# Side-chain swaps in a minibinder against NADH dehydrogenase subunit N

The binder covers an exposed strand of its target, a largely nonpolar loop that follows it, and neighboring helices bearing both charged and hydrophobic side chains. The target is NADH dehydrogenase subunit N from Alphaproteobacteria, possibly a single domain of it, and the binder is a 94-residue miniprotein. All structures and binding effects here are computed predictions, with no experimental measurement behind them.

Target sequence: MVETPALIYPLRERPQIVATDLYSEDAARDLGLLDRASRQLFSPGLPGFGAEGEPAAIAFFTQDDCPDCAAAEDELRHLAERLSLRVSVFDMVRDAALAAELGLDMAPSYVLPDMLLRGAMPAIVLEKYLRP

Starting binder sequence: SSKLKAFIPLLNIKEDLLEEIAKGNPSEETKKELKKLREAFKKDAKESKKNGKKLVIKIKFKGKTFEFILLNPEKAEEVFLDVLEDFKEFAKEQ

Computed backbone of the complex, before any changes:
Amino acid sequence: MVETPALIYPLRERPQIVATDLYSEDAARDLGLLDRASRQLFSPGLPGFGAEGEPAAIAFFTQDDCPDCAAAEDELRHLAERLSLRVSVFDMVRDAALAAELGLDMAPSYVLPDMLLRGAMPAIVLEKYLRP
Amino acid sequence: SSKLKAFIPLLNIKEDLLEEIAKGNPSEETKKELKKLREAFKKDAKESKKNGKKLVIKIKFKGKTFEFILLNPEKAEEVFLDVLEDFKEFAKEQ
Repeated sequence: MVETPALIYPLRERPQIVATDLYSEDAARDLGLLDRASRQLFSPGLPGFGAEGEPAAIAFFTQDDCPDCAAAEDELRHLAERLSLRVSVFDMVRDAALAAELGLDMAPSYVLPDMLLRGAMPAIVLEKYLRP
Repeated sequence: SSKLKAFIPLLNIKEDLLEEIAKGNPSEETKKELKKLREAFKKDAKESKKNGKKLVIKIKFKGKTFEFILLNPEKAEEVFLDVLEDFKEFAKEQ
């Protein structure tokens, strides 16, 4: 008898991927990539909404044909207004190379300076990480 | 080498676990499961500090998937507890 839900999660069927010195080299490269992507994601003047002229506090990746994206954007607009924050906006299709480098393979997605969020996040979650 | 292949195993928080926590009186079995998840995540965070692997928390709730990819392992336990509390509150509102 096989019961699928309990054994797949937590990650029983997905062991730790790699235990090599490659982790350290990959981590250093990933940090360098994120530093470069940070300028692309958070610089003042990027297309978006919210507090004009400010660096973005969060990058929002959206796309057409995305059931959750319009509602997620509306929620984020409300948060940006209430918290006086800038949001930069990217498109999963037009900005596919950047999304791929960041491992964003679902819309909507969000990028914070030290965290990536994939999926339409509840406002209570986003507010936790956006408050000063 | 490849992008973002350096992941520590996905920590998956099941919907029925969240719903029981949201009720405010979880069973002893649920408390034990939470303790196991927390300890497993703490262990993964220590490994992340040593090798630079990214930590992932995955939640499936009401047919939707929510993934948190943490780039700073020093904040791992704080984020884990925050995610649980936030989704507990979110589950109450549903």

In the starting model, binder Glu67 and Ile69, on the third strand, and Leu71, just beyond it, form backbone hydrogen bonds with target Arg118, Leu116 and Asp114, respectively. The binder's third helix lies against target Pro122, Ile124, Val125 and Lys128. Each candidate is built on the best design so far and compared with it.

## K50Q/N51I

One would expect the K50Q/N51I candidate to bind the target more weakly than the starting design. Both swaps lie in the binder's second helix, where position 50 has no lasting target contact before or after. Binder Asn51 rests against target Tyr23, whereas isoleucine only grazes target Leu22, and the binder moves. Losing the tyrosine contact may contribute, and the swaps are dropped.

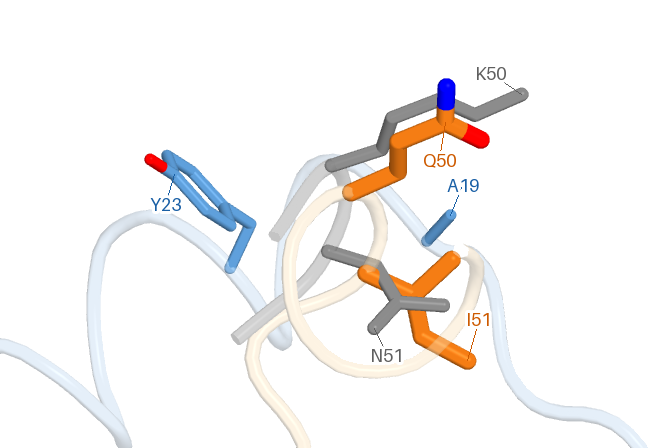
N51I and K50Q near target Ala19 and Tyr23, with the old binder overlaid on the new pose, old side chains gray, new ones orange and target residues blue. Dashes in these pictures mark polar contacts in a single prediction; a bond that most other predictions lack is treated as absent in the text.

## A6E/N12Q/N51F

Following A6E/N12Q/N51F, predicted binding is essentially unaltered. Binder loop position 6 trades a faint contact with target Tyr23 for faint ones with Pro15 and Glu25, while binder position 12 stays off the interface. Binder Phe51 gives up target Tyr23 and brushes Ser24 as the pose changes, so that tyrosine contact seems dispensable in this combination. The starting design is retained.

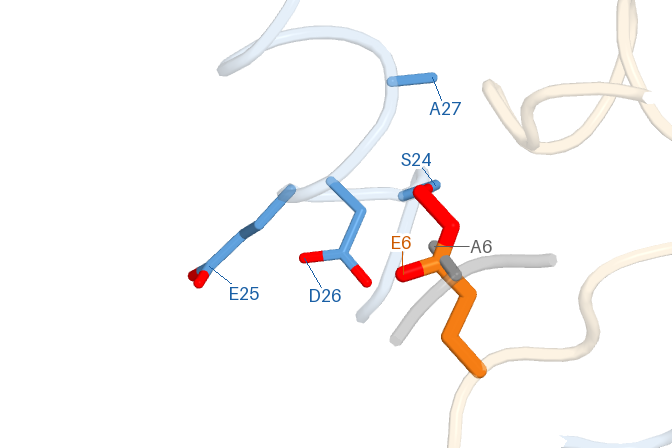
A6E beside target Ser24, Glu25, Asp26 and Ala27, with the old binder overlaid on the new pose.

## K14F/L71K/D86I

Should the binder carry K14F/L71K/D86I, its affinity is predicted to fall sharply. Binder Lys71 keeps the backbone bond to target Asp114 but loses leucine's nonpolar contact with Leu34. On the binder's third helix, Ile86 lies against target Ile124, Val125 and Lys128 but cannot replace aspartate's salt bridge to that lysine. Binder Phe14 merely skims target Tyr9 in the altered pose. Either loss could matter, and the candidate is set aside.

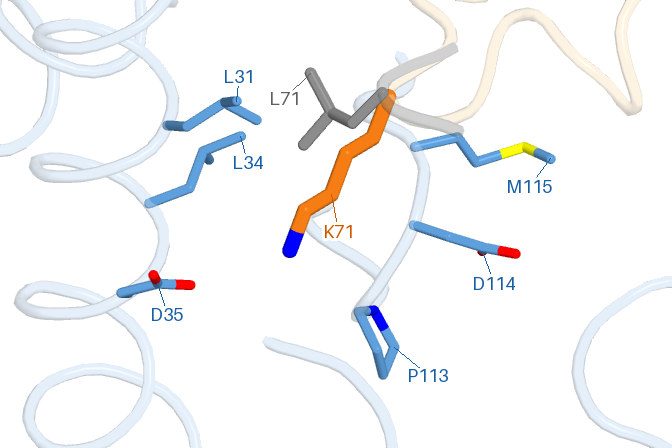
L71K among target Leu31, Leu34, Asp114 and Met115.

## N51L/L70V/D86Y

What is modeled here is N51L/L70V/D86Y, and it appears to impair binding severely. Beforehand, binder Asn51 meets target Tyr23, binder Leu70 meets target Met115, and binder Asp86 pairs with target Lys128. The candidate cannot be placed reliably, so its contacts are unknown. Removing the charge at position 86 is one possible cause, and none of the swaps is kept.

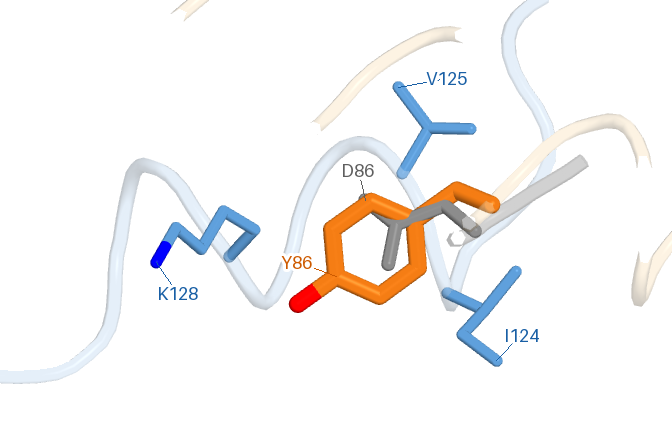
D86Y with target Ile124, Val125 and Lys128.

## F7N/L10S

With F7N/L10S applied, binding is predicted to be enhanced. These binder loop positions turn from hydrophobic to polar, without a persistent target contact in either form. The binder settles differently: its Lys54 gains contact with target Asp26, and its Leu71 leaves target Leu34. The contacts do not clearly explain the gain. This candidate becomes the best design so far.

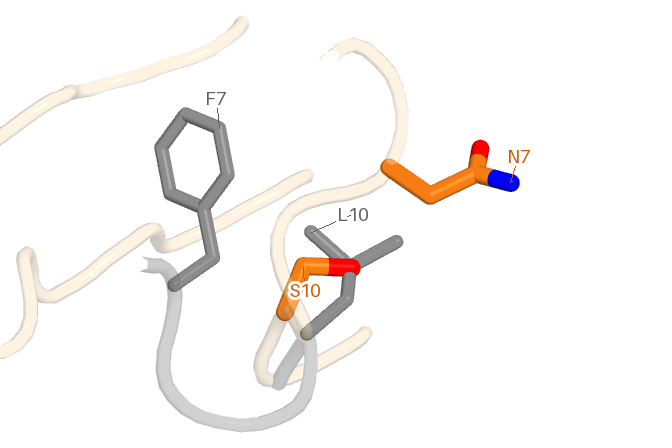
F7N and L10S, with the old binder overlaid on the new pose and no target residue near enough to draw.

## I69F/D86F

One would expect I69F/D86F to bind far more weakly than the best design so far. Binder Phe69 preserves the strand pairing with target Leu116 but loses isoleucine's contact with Arg118. Binder Phe86 meets target Val125, Lys128 and Tyr129, with no salt bridge.

The binder shifts, and its Lys53 and Lys54 lose packing against target Tyr23, Ala27 and Asp30. A new salt bridge from binder Lys5 to target Asp105 and a hydrogen bond from binder Asp82 to target Tyr129 apparently fail to compensate. Both swaps are discarded.

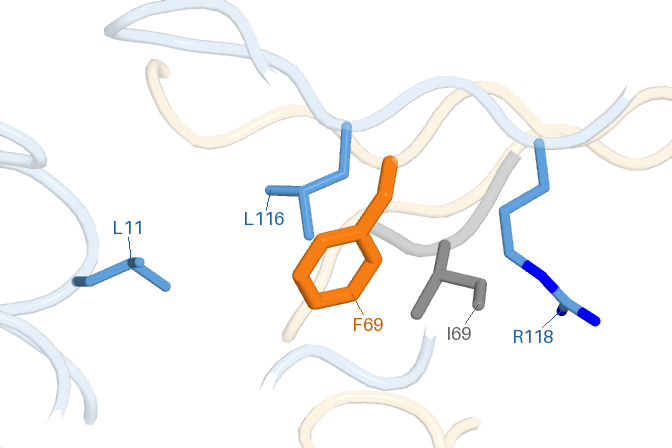
I69F with target Leu11, Leu116 and Arg118.

## N51K/F66Y/V83N

Following N51K/F66Y/V83N, computed binding is greatly reduced. In the best design so far, binder Asn51 touches target Tyr23 and bonds to the backbone of Ser24; lysine does neither. Binder Tyr66 keeps phenylalanine's contacts with target Ala120, Met121 and Pro122, while binder Asn83 hydrogen-bonds to target Tyr129, which valine only grazed.

The pose changes, adding a backbone bond between binder Gly52 and target Ala27 among other rearrangements. Polar groups at positions 66 and 83 may be costly to shield from water, but no swap is isolated. The candidate is dropped.

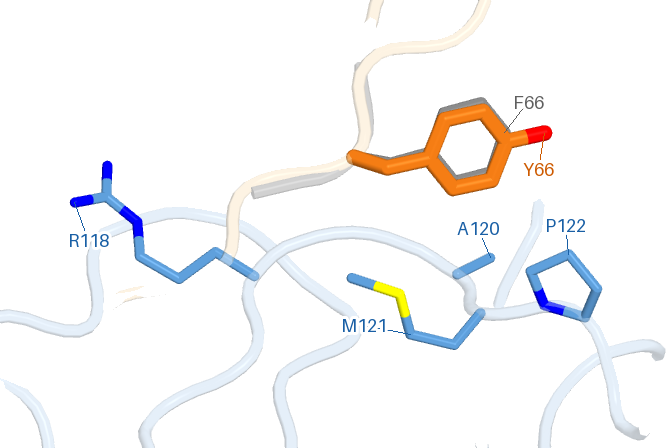
F66Y against target Arg118, Ala120, Met121 and Pro122, with the old binder overlaid on the new pose.

## N51R/G52I

Should the binder carry N51R/G52I, its modeled affinity falls steeply. Binder Arg51 retains only glancing contact with target Tyr23 and Ser24, without the backbone bond. Binder Ile52 rests on target Ala27, while binder Lys54 loses its packing against target Ala27 and Asp30 as the pose moves. Glycine permits backbone angles that isoleucine disfavors, so the turn after the second helix may be strained. Neither swap is carried forward.

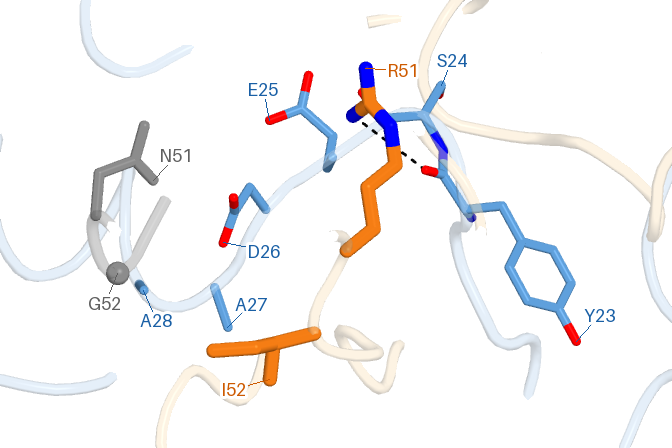
N51R and G52I along target Tyr23 through Ala28, with the old binder overlaid on the new pose.

## L11V/N12V/K75R

The candidate modeled here is L11V/N12V/K75R, and it appears to enhance binding. Positions 11 and 12, on the binder's first strand, remain off the interface. Binder Arg75 lightly touches target Asp114, where lysine had no stable contact in the preceding best design. Binder Leu71 regains target Leu34, although binder Lys53 and Lys54 lose packing against target Tyr23 and Asp30, respectively.

Valine favors strands and may steady the fold, and arginine suits an acidic neighbor, but their contributions cannot be separated. This candidate is now the best design so far.

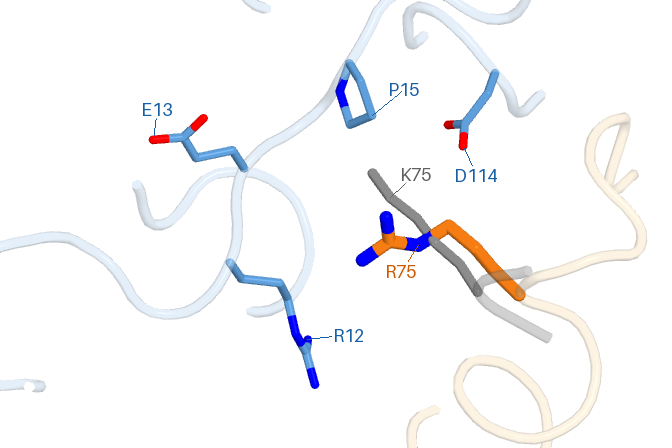
K75R near target Arg12, Glu13, Pro15 and Asp114.

## K5N/D44L/K54R

With K5N/D44L/K54R applied, binding is expected to be reduced. Binder Asn5 loses lysine's faint contact with target Asp26, and binder position 44 stays uninvolved. Despite keeping the positive charge, binder Arg54 exchanges the salt bridge to target Asp30 for a hydrogen bond to the backbone of target Leu102. Binder Leu71, Val79 and Asp82 also part from target Leu31, Tyr129 and Lys128, respectively, suggesting that the new pose fits less closely. The swaps are not kept.

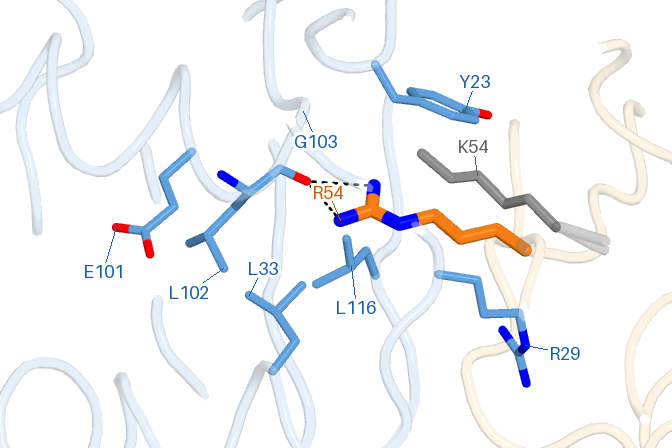
K54R with target Tyr23, Arg29, Glu101 and Leu102, with the old binder overlaid on the new pose.

## L4M/L71I

One would expect L4M/L71I to bind more weakly than the best design so far. Binder position 4 is clear of the target in both designs. Binder Leu71 reaches target Asp30, Leu31, Leu34 and Asp114; isoleucine keeps the backbone bond but no longer reaches Asp30 or Leu31. Since the two side chains are isomers, shape probably matters here as well as hydrophobicity. The candidate is set aside.

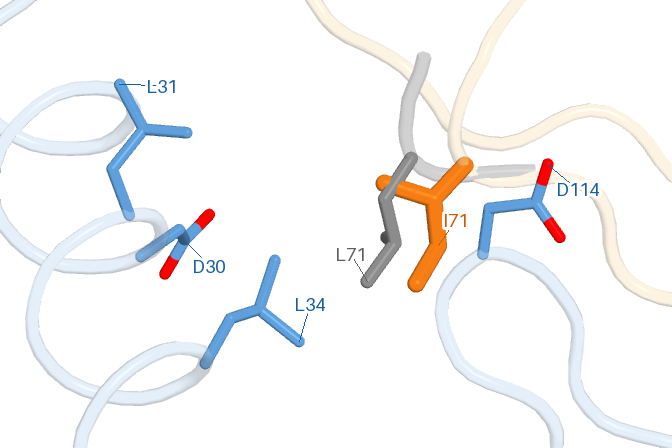
L71I among target Asp30, Leu31, Leu34 and Asp114.

## L4Q/N51V/N72V

Following L4Q/N51V/N72V, predicted binding is much reduced. Binder Gln4 stays off the target, binder Val51 sits more fully against target Tyr23 than asparagine does at this stage, and binder Val72 retains the loop's contact with target Asp114. The binder moves, but these contacts do not account for so large a loss. The swaps are dropped.

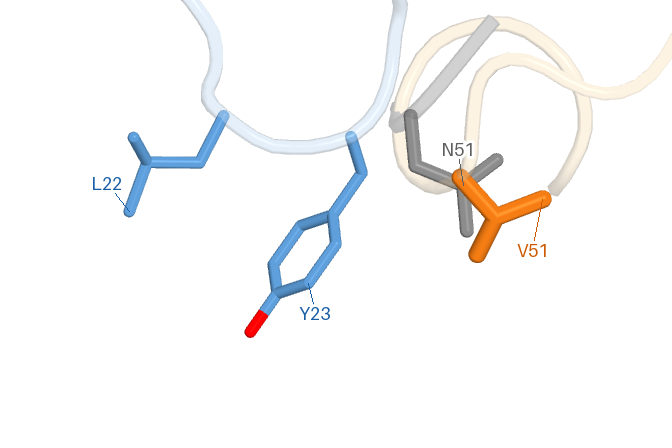
N51V beside target Leu22 and Tyr23.

## E67N/R75F

Should the binder carry E67N/R75F, its affinity is expected to drop sharply. Binder Glu67 holds target Arg118 through backbone pairing, side-chain packing and a salt bridge, whereas binder Arg75 only brushes target Asp114. No dependable placement emerges for the candidate. Neutral asparagine cannot form the salt bridge, a plausible cause, though phenylalanine at position 75 may share responsibility. The best design so far stands.

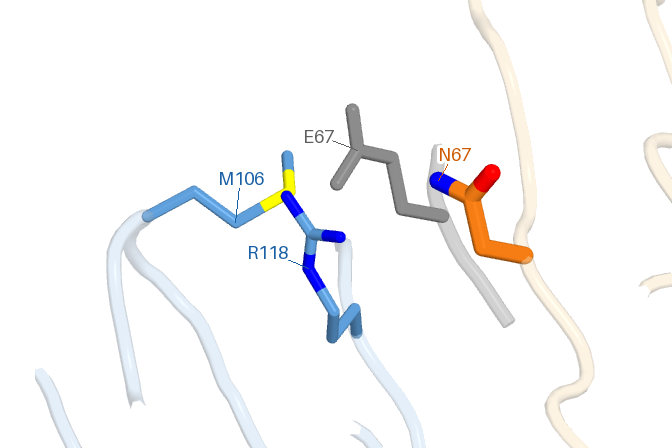
E67N with target Met106 and Arg118.

## K5E/L71S

What is modeled in this case is K5E/L71S, and it appears to impair binding. Binder Glu5 loses the marginal contact with target Asp26. Binder Ser71 keeps the backbone pairing with target Asp114 and adds a hydrogen bond to that backbone, but gives up all of leucine's packing. The binder shifts, separating its Val79 from target Tyr129. The added bond seems a poor substitute for nonpolar bulk, and the candidate is discarded.

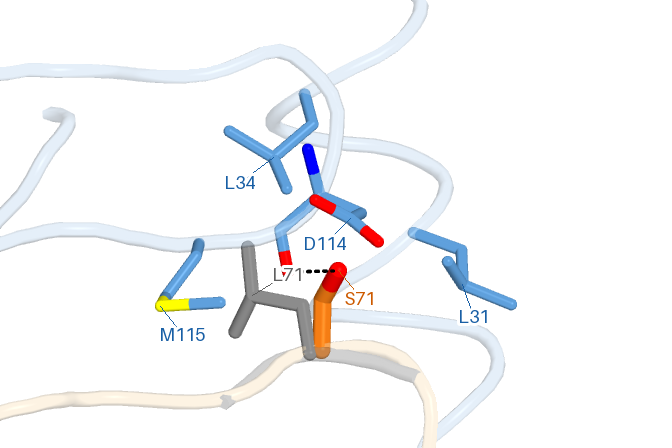
L71S near target Leu31, Leu34, Asp114 and Met115, with the old binder overlaid on the new pose.

## K5Y/I69Y

With K5Y/I69Y applied, computed binding is greatly reduced. Binder Tyr5 has no lasting target contact. Binder Tyr69, like phenylalanine earlier, stays paired with target Leu116 but loses Arg118. In the altered pose, binder Leu71 gains target Leu116 and leaves Asp30. The recurring loss suggests that an aromatic ring fits position 69 less well than compact, branched isoleucine. Neither swap is retained.

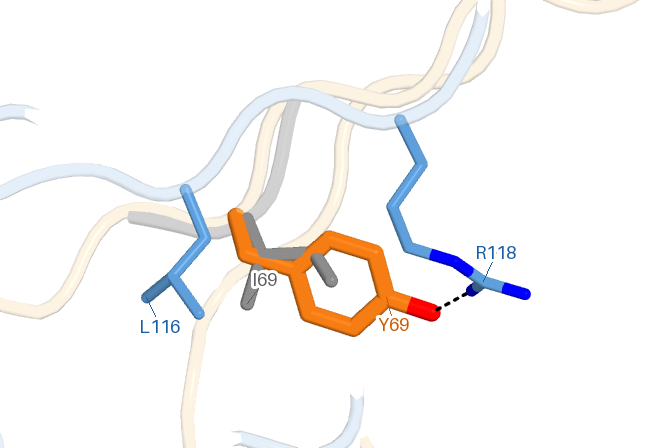
I69Y against target Leu116 and Arg118, with the old binder overlaid on the new pose.

## K50L/L71S/F87Y

One would expect K50L/L71S/F87Y to bind much more weakly than the best design so far. Binder position 50 remains outside the interface, and binder Ser71 again trades packing for a hydrogen bond to target Asp114. Binder Tyr87 keeps phenylalanine's contacts with target Pro122 and Val125, while a change in pose breaks the salt bridge from binder Lys54 to target Asp30. That break, or a hydroxyl beside a nonpolar patch, may explain why this candidate fares worse than K5E/L71S. It is not adopted.

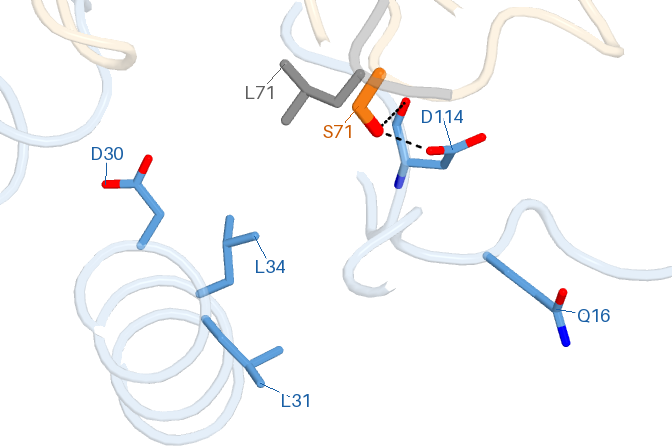
L71S with target Asp30, Leu31, Leu34 and Asp114.

## The resulting design

The best design overall carries F7N/L10S/L11V/N12V/K75R. It is predicted to bind far better than the starting design, and its interface is modeled with confidence.

Final binder sequence: SSKLKANIPSVVIKEDLLEEIAKGNPSEETKKELKKLREAFKKDAKESKKNGKKLVIKIKFKGKTFEFILLNPERAEEVFLDVLEDFKEFAKEQ

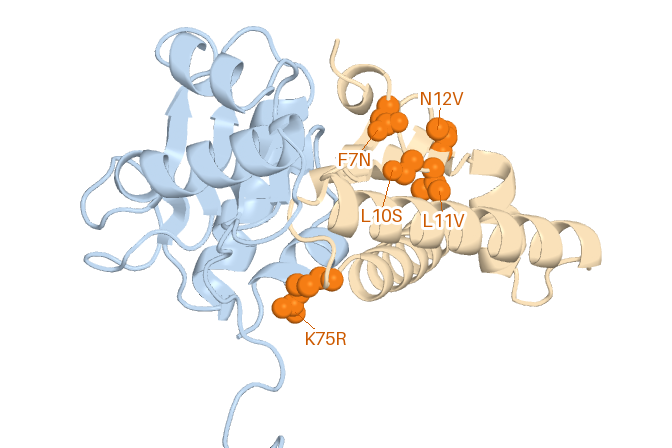
The whole final complex, with the target pale blue, the binder pale orange and the side chains changed by F7N/L10S/L11V/N12V/K75R as orange spheres.

## What this target wants from a binder

The predictions favor a binder strand paired with target Asp114 through Arg118. On the binder, that means acidic Glu67 for target Arg118, branched Ile69 across target Leu116 and Arg118, and Leu71 reaching target Leu31 and Leu34. Binder phenylalanines 66, 68, 87 and 90 cover the nonpolar surface around target Met121, Pro122 and Val125, although 68 and 90 are never varied. Salt bridges flank this core, from binder Lys54 to target Asp30, binder Asp86 to target Lys128, and the untested binder Lys64 to target Asp68.

The predictions disfavor aromatic rings at binder position 69, hydrophobic replacements for Asp86, and lysine, isoleucine or serine at 71. Single candidates also caution against replacing binder Gly52, Lys54 or Glu67, or adding hydroxyls at 66 and 87. Because every candidate combines swaps, these preferences are inferences. The predicted gains come from changes outside the interface or at its rim, which leave the central side chains intact.